The starting design was an 85-residue minibinder of three helices, which sat with the first two against a surface made mostly of loops and strands. Its target was a DUF6265 domain-containing protein from Gemmatimonadetes. All structures and binding outcomes here were predicted by a model, and none was measured.

Target sequence: MASEDAAGSAVSQTSPARALRRRAAAAAAALAAVVPLVGATETVGRDADAVGRTASAAPAPAIDLDELAWIAGHWGGDAFGGQIEEAWFSPAGRSMSGSFRLIRDGLAVMYELLLLEQDDDGEIYYRFKHVGRGWVPWEETRLEYRLTALEGRKATFRSTAETPPSNAPWWFTYESPTSTELIVTIHGSAGGDPAVLSMTRR

Starting design: NRYARDLYEHIMDMKAIVMEYARKKAKGEDTGISIGFIDILLRWLIHLIKDYLKDNKDDKDVADTKAELRVFLAEAEAALAEVNA

In silico complex, binder last:
């Protein structure tokens, strides 16, 4: 009857060490959009309809990505019982790239790679993925949101999926009320209480 | 499968954190984070569990793991319902 030792299965019951428990992070993303459904993510790929020169969608708002430059910088705060950091490069090449990390109990436990990109259709997209510590990917394909409003230093991003998965945020905002503050508000469901990430410039 | 094992370990670490907040809420204790963050964490945990179960649907070598994760899924969905009650 003593064969469970030999069951060298992929089950990591082998995580007897506290080191594996140190990987237990609140897998909290400041801007957590969850994995979009495969069908939902494909609506983003329609950059140009080569068939008909398609005036398919109205052009994006006439907003240049440079108008989001106030997001650039290094920001830090507290969320999910840990410390969060987010950093963005200034606009260049119709892009701003950034990263986020959650640090809990002295250990970085989850990361995001973040892109703001202005495509040839003139729309500005927020694209990212989550990875757990050790490069444990959460999504097969990127998560995607479109800039739908910019009012001074407050930008609103809404999912490009017609109906996001039930566990995906519908929309979120970035707001910089002063040059030293960045506030990210995540609406995790249509009727749920939002999560508010308050960060300061570092 | 190394990816499946790493995802399972990440799920277990997240579950421990999320269930500690759920336990505090059930006891009437201050969780120390807003309900909006707990809602997000639960939705992520549920998603990661469902993703594991889908990706390994026909893999009999992880049958015990899948059975365990189905129990955790039910617990997480119940906790999410409580958070939104």
């Amino acid at each position: 009857m003593a064969s469970e030792d030999a069951a060298g299965s992929a089950v990591s019951q082998t995580s007897p060490a506290r080191a594996l428990r140190r990987r237990a992070a609140a897998a909290a993303a400041a801007l957590a959009a969850v994995v979009p459904l495969v069908g939902a993510t494909e609506t983003v790929g329609r950059d140009a309809d080569a068939v008909g020169r398609t005036a398919s969608a109205a052009p994006a708002p006439a907003i240049d990505l440079d108008e989001l430059a106030w997001i650039a910088g290094h920001w830090g705060g507290d969320a999910f019982g840990g410390q969060i950091e987010e950093a963005w490069f200034s606009p260049a090449g119709r892009s701003m790239s950034g990263s986020f990390r959650l640090i809990r109990d002295g250990l970085a436990v989850m990361y995001e790679l973040l892109l703001l990109e202005q495509d040839d259709d003139g729309e500005i997209y927020y694209r990212f993925k989550h990875v757990g510590r050790g490069w444990v990917p959460w999504e097969e394909t990127r998560l995607e949101y479109r800039l739908t409003a910019l009012e001074g230093r407050k930008a609103t991003f809404r999912s490009t999926a017609e109906t996001p998965p039930s566990n995906a945020p519908w929309w979120f905002t970035y707001e910089s009320p002063t040059s030293t503050e960045l506030i990210v508000t995540i609406h995790g469901s249509a009727g749920g209480d939002p999560a508010v990430l308050s960060m300061t410039r570092r | 499968n190394r990816y499946a094992r790493d995802l399972y370990e990440h799920i277990m670490d997240m579950k421990a954190i999320v269930m500690e907040y759920a336990r505090k809420k059930a006891k009437g204790e201050d969780t120390g984070i807003s309900i909006g963050f707990i809602d997000i964490l639960l939705r992520w945990l549920i998603h990661l569990i469902k993703d594991y179960l889908k990706d390994n649907k026909d893999d009999k070598d992880v049958a015990d793991t899948k059975a365990e994760l189905r129990v955790f899924l039910a617990e997480a969905e119940a906790a999410l319902a409580e958070v939104n009650a």

The binder's His10, Met14, Trp44 and Leu48 gathered around target Trp138, a loop residue. Binder Phe37 and Leu41 lay against another aromatic residue, target Phe80, while binder Ile17 rested on target Arg104 and binder Ile40 on target Ile186. Each candidate was compared with the working design, the best one up to that point.

The first candidate, Glu9Asp, was predicted to be harmless but no better, and was not kept. In helix 1, Glu9 had leaned on target Leu20, whereas the shorter aspartate had no lasting contact. The binder shifted and brought its Tyr21 onto target Phe80.

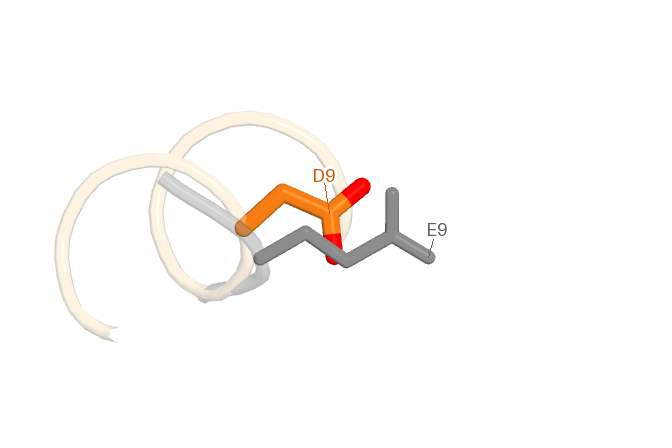
Glu9Asp is shown with the old side chain gray and the new one orange; target residues, blue in the close-ups, were too distant to draw here. Throughout, dashed lines are the polar contacts of just the one model drawn; the description keeps to bonds found in a majority of the models.

With Phe37Ile, Arg43Ala and Asp61Glu together, predicted affinity fell. In helix 2, Phe37 had covered target Ala79, Phe80 and the strand from Ala195 to Leu197, and Arg43 had hydrogen-bonded to the backbone of target Ser166. Asp61, in a loop, had no regular partner. The model could not place this candidate reliably, so contacts could not explain the loss. The starting design stayed.

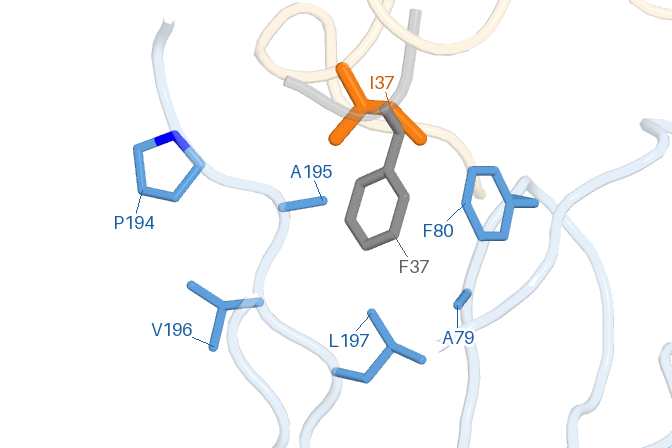
Phe37Ile is overlaid on the earlier pose, beside target Ala79, Phe80 and Pro194 to Leu197.

Asp51Lys gave a large predicted gain and became the working design. The aspartate in helix 2 had only grazed target Trp138, but the lysine packed against it. Lysine's long carbon chain and positive charge both suit an electron-rich indole ring, which may explain the gain. The binder also moved, and its Tyr21 met target Val34.

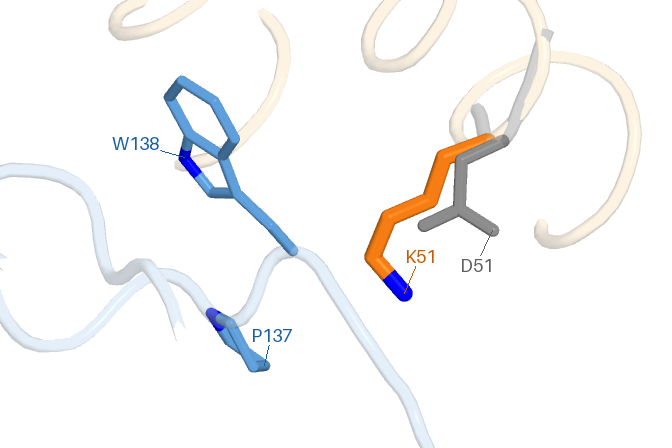
Asp51Lys is shown beside target Pro137 and Trp138.

Trp44His was predicted to be very harmful and was rejected. In the working design, this helix 2 tryptophan touched target Phe80, Met110, Trp138 and Asn167 and hydrogen-bonded to the Asn167 backbone. Histidine reached only Trp138, through packing and a hydrogen bond, and binder Ile40 came away from target Ile186. The smaller, more polar ring probably could not span the space between the two target aromatics.

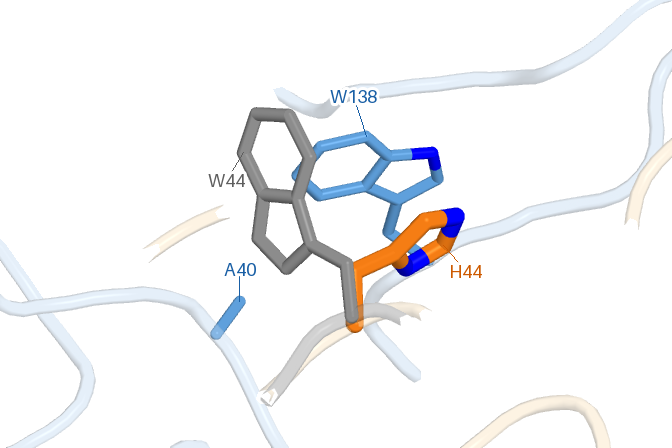
Trp44His is shown with target Ala40 and Trp138.

Ala78Glu left predicted affinity about level and was not carried forward. Neither side chain made steady contact with the target from this helix 3 position, which probably explains why the added charge was tolerated.

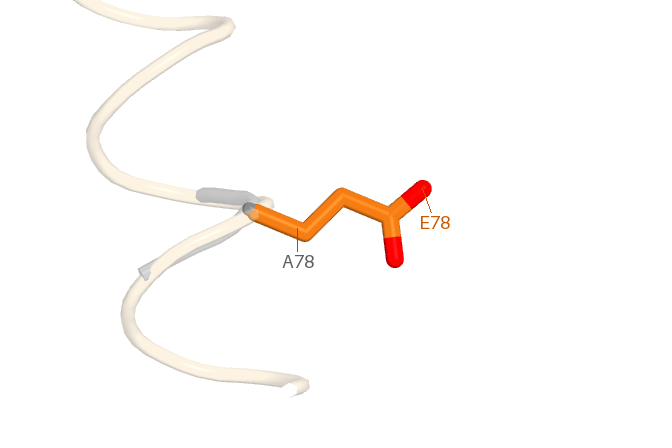
Ala78Glu is shown with no target residue near enough to draw.

A candidate combining Glu9Tyr, Arg43Gln and Phe72Ser was far less likely to bind, by the model, and was dropped. Arg43 had rested on target Ser166, while Glu9 and Phe72 had only brushed target Ser15 and Leu31, respectively. The new pose was too uncertain to interpret, and the loss could not be assigned to any one edit.

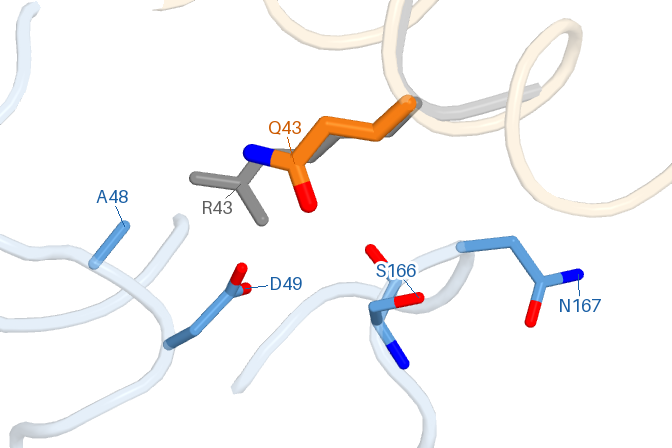
Arg43Gln is overlaid on the earlier pose, near target Ala48, Asp49, Ser166 and Asn167.

Predicted affinity rose with Leu7Gln, Glu20Asp and Phe72Leu, and all three entered the working design. In helix 1, Glu20 had hardly reached target Arg104, whereas Asp20 formed a salt bridge with it. Gln7 kept only a trace of the leucine's contact with target Val136, and Leu72, in helix 3, lost the faint contact with target Leu31. The shorter acid may have held its charge better against the arginine, but the edits came together and none could be credited alone.

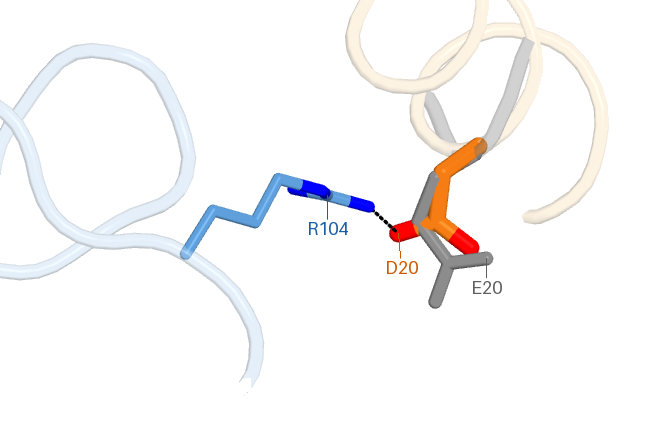
Glu20Asp is shown next to target Arg104.

Leu48Tyr brought a large predicted loss, so the leucine stayed. Both side chains packed from helix 2 against target Trp138, and the tyrosine added hydrogen bonds to the backbone of target Pro137 and Trp138. However, the binder shifted: its His10 lost a hydrogen bond to the backbone of target Val109, its Tyr3 left target Pro137, and its Ile33 left target Gly81. The larger ring may have gained its own bonds at the expense of the wider fit.

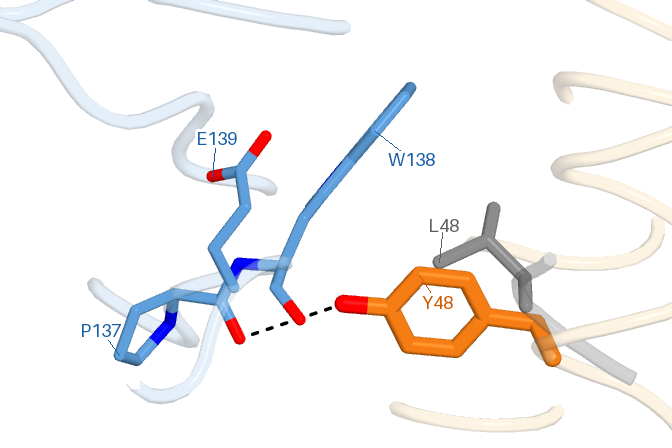
Leu48Tyr is shown with target Pro137, Trp138 and Glu139.

His10Asn was predicted to be harmful and was not kept. From helix 1, the histidine had packed against target Gly132, Val136 and Trp138, with hydrogen bonds to Trp138 and the Val109 backbone. Asparagine retained only Gly132 and bonded instead to the backbone of target Arg133. A small amide apparently could not replace a ring that supplied both packing and hydrogen bonds, even with a new salt bridge between binder Lys54 and target Glu140.

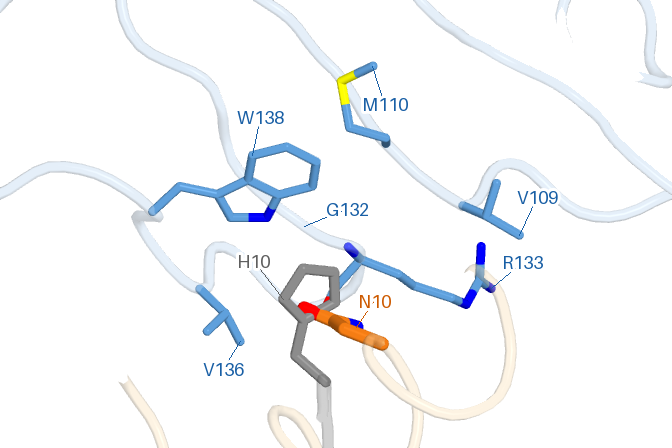
His10Asn is shown among target Val109, Met110, Gly132, Arg133, Val136 and Trp138.

Phe37Gln was predicted to be helpful and joined the working design. Glutamine gave up the phenylalanine's contacts with target Ala195 to Leu197, stayed against target Ala79 and Phe80, and added a hydrogen bond to the Phe80 backbone. Binder Ile33 also settled onto Phe80. This suggested that a polar group able to reach the loop backbone was worth more here than broad hydrophobic cover.

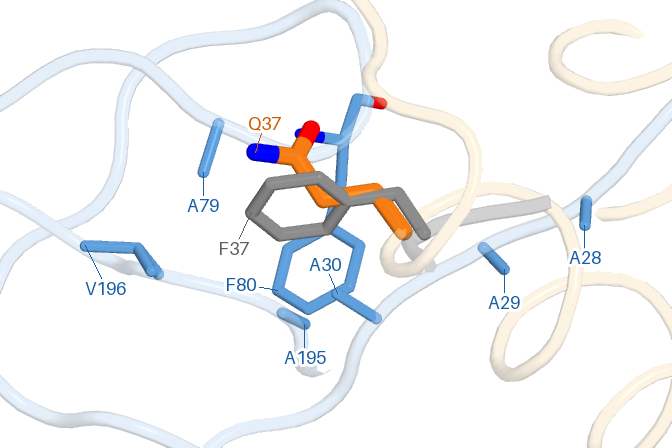
Phe37Gln is shown with target residues including Ala79, Phe80, Ala195 and Val196.

Asp20Gln made little predicted difference, and the aspartate remained. A hydrogen bond to target Arg104 replaced the salt bridge, so a neutral polar partner seemed to serve that arginine about as well as a charged one.

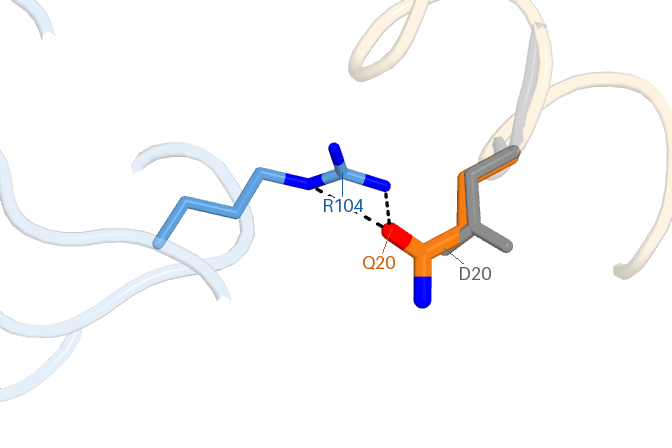
Asp20Gln is shown beside target Arg104.

With Tyr21Glu, Gln37Asn and Leu41Val, predicted affinity decreased sharply, and the candidate was set aside. Asn37 lost the glutamine's packing on target Ala79 and Phe80 and its backbone hydrogen bond, and only skimmed target Ala195 and Val196. Val41 touched Phe80 as the leucine had. Glu21 brushed target Phe80 and Gly81, where the tyrosine had made no steady contact, and binder Ile33 left both residues. A poorer hold on this loop was a plausible cause, although no edit was tested alone.

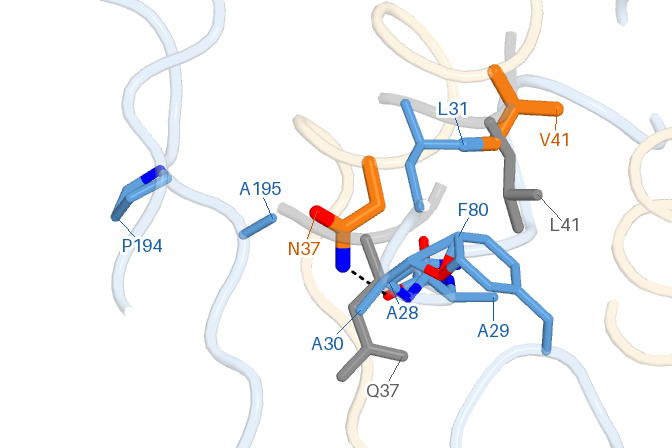
Gln37Asn and Leu41Val are shown with target Ala28 to Leu31, Phe80, Pro194 and Ala195.

Leu48Val was predicted to be harmless, with no gain to carry forward. Valine packed against target Trp138 as leucine had. Taken with the tyrosine result, this suggested that the position accepted a smaller aliphatic side chain more readily than a bulky aromatic one.

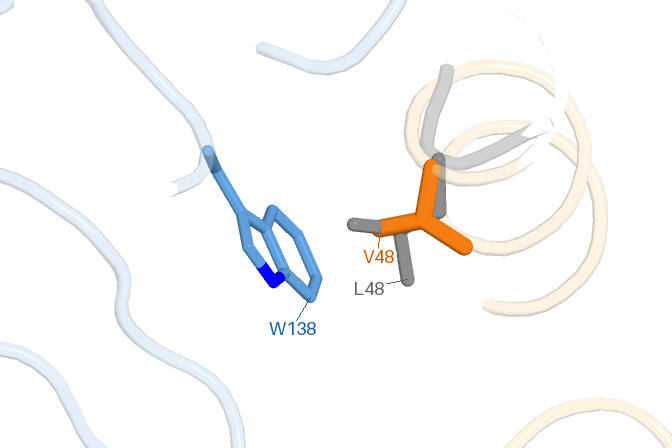
Leu48Val is shown next to target Trp138.

Arg43Ser was about as likely to bind as the working design, by the model, and was not adopted. By this stage the arginine made only glancing contact with target Ser166 and Asn167, and serine did the same. Its length and charge therefore seemed dispensable.

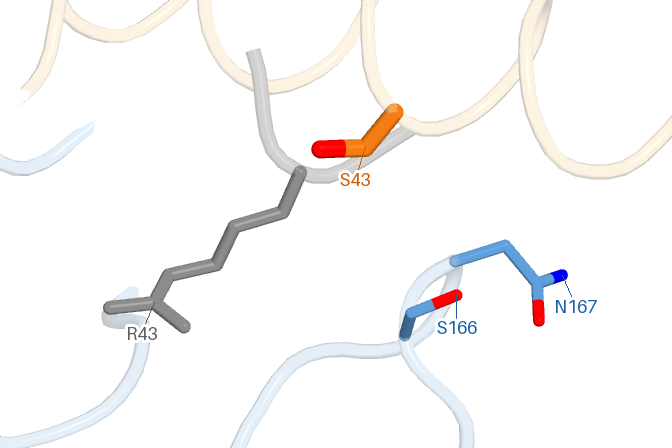
Arg43Ser is shown near target Ser166 and Asn167.

Glu75Met gave neither a predicted gain nor a loss, and the working design stood. The glutamate in helix 3 had lightly touched target Leu20, while methionine found no steady partner. Binder Gln37 picked up a hydrogen bond to the backbone of target Val196, without evident benefit.

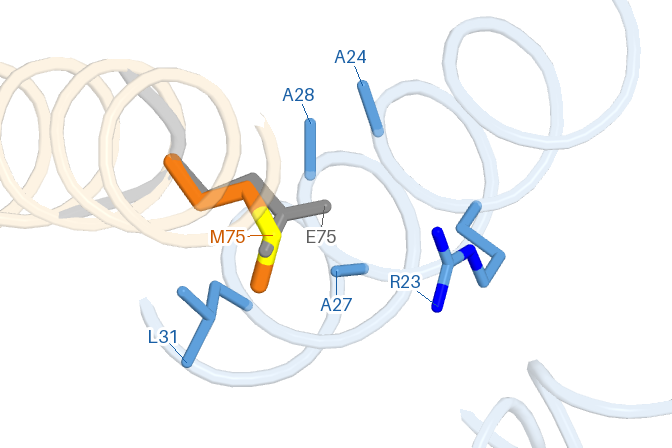
Glu75Met is shown with target Arg23, Ala24, Ala27, Ala28 and Leu31.

The best design overall carried Leu7Gln, Glu20Asp, Phe37Gln, Asp51Lys and Phe72Leu. By the model, it was far more likely to bind than the starting design, and its interface was predicted with confidence.

Final design: NRYARDQYEHIMDMKAIVMDYARKKAKGEDTGISIGQIDILLRWLIHLIKKYLKDNKDDKDVADTKAELRVLLAEAEAALAEVNA

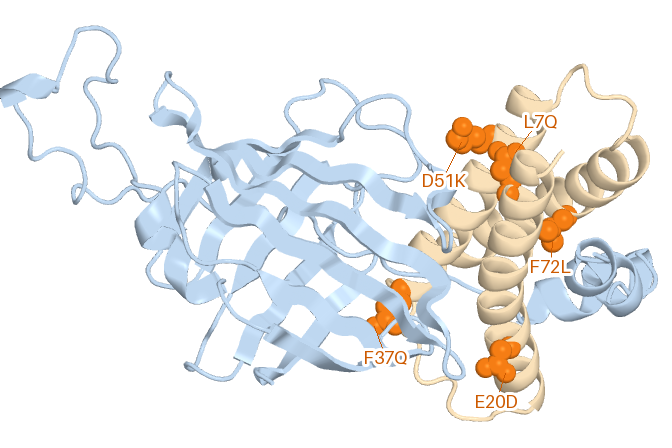
The whole final complex is shown with the target pale blue, the binder pale orange and the side chains that differ from the start as orange spheres.

The predictions favored a binder that surrounded target Trp138 while holding the loop at target Phe80. Around Trp138, they favored histidine at binder position 10 for packing and hydrogen bonds, leucine or valine at 48, and lysine over aspartate at 51. Tryptophan at binder position 44 linked the two target aromatics. At Phe80, they favored glutamine at binder position 37, bonded to the target backbone and accompanied by the binder's hydrophobic Ile33, Ile40 and Leu41. Target Arg104 accepted either aspartate or glutamine at binder position 20, and the single edits at binder positions 9, 43, 75 and 78 mattered little. The changes to avoid, by the model, were smaller side chains at 10 or 44, a bulky ring at 48 and, less certainly, shortening 37 and 41 together.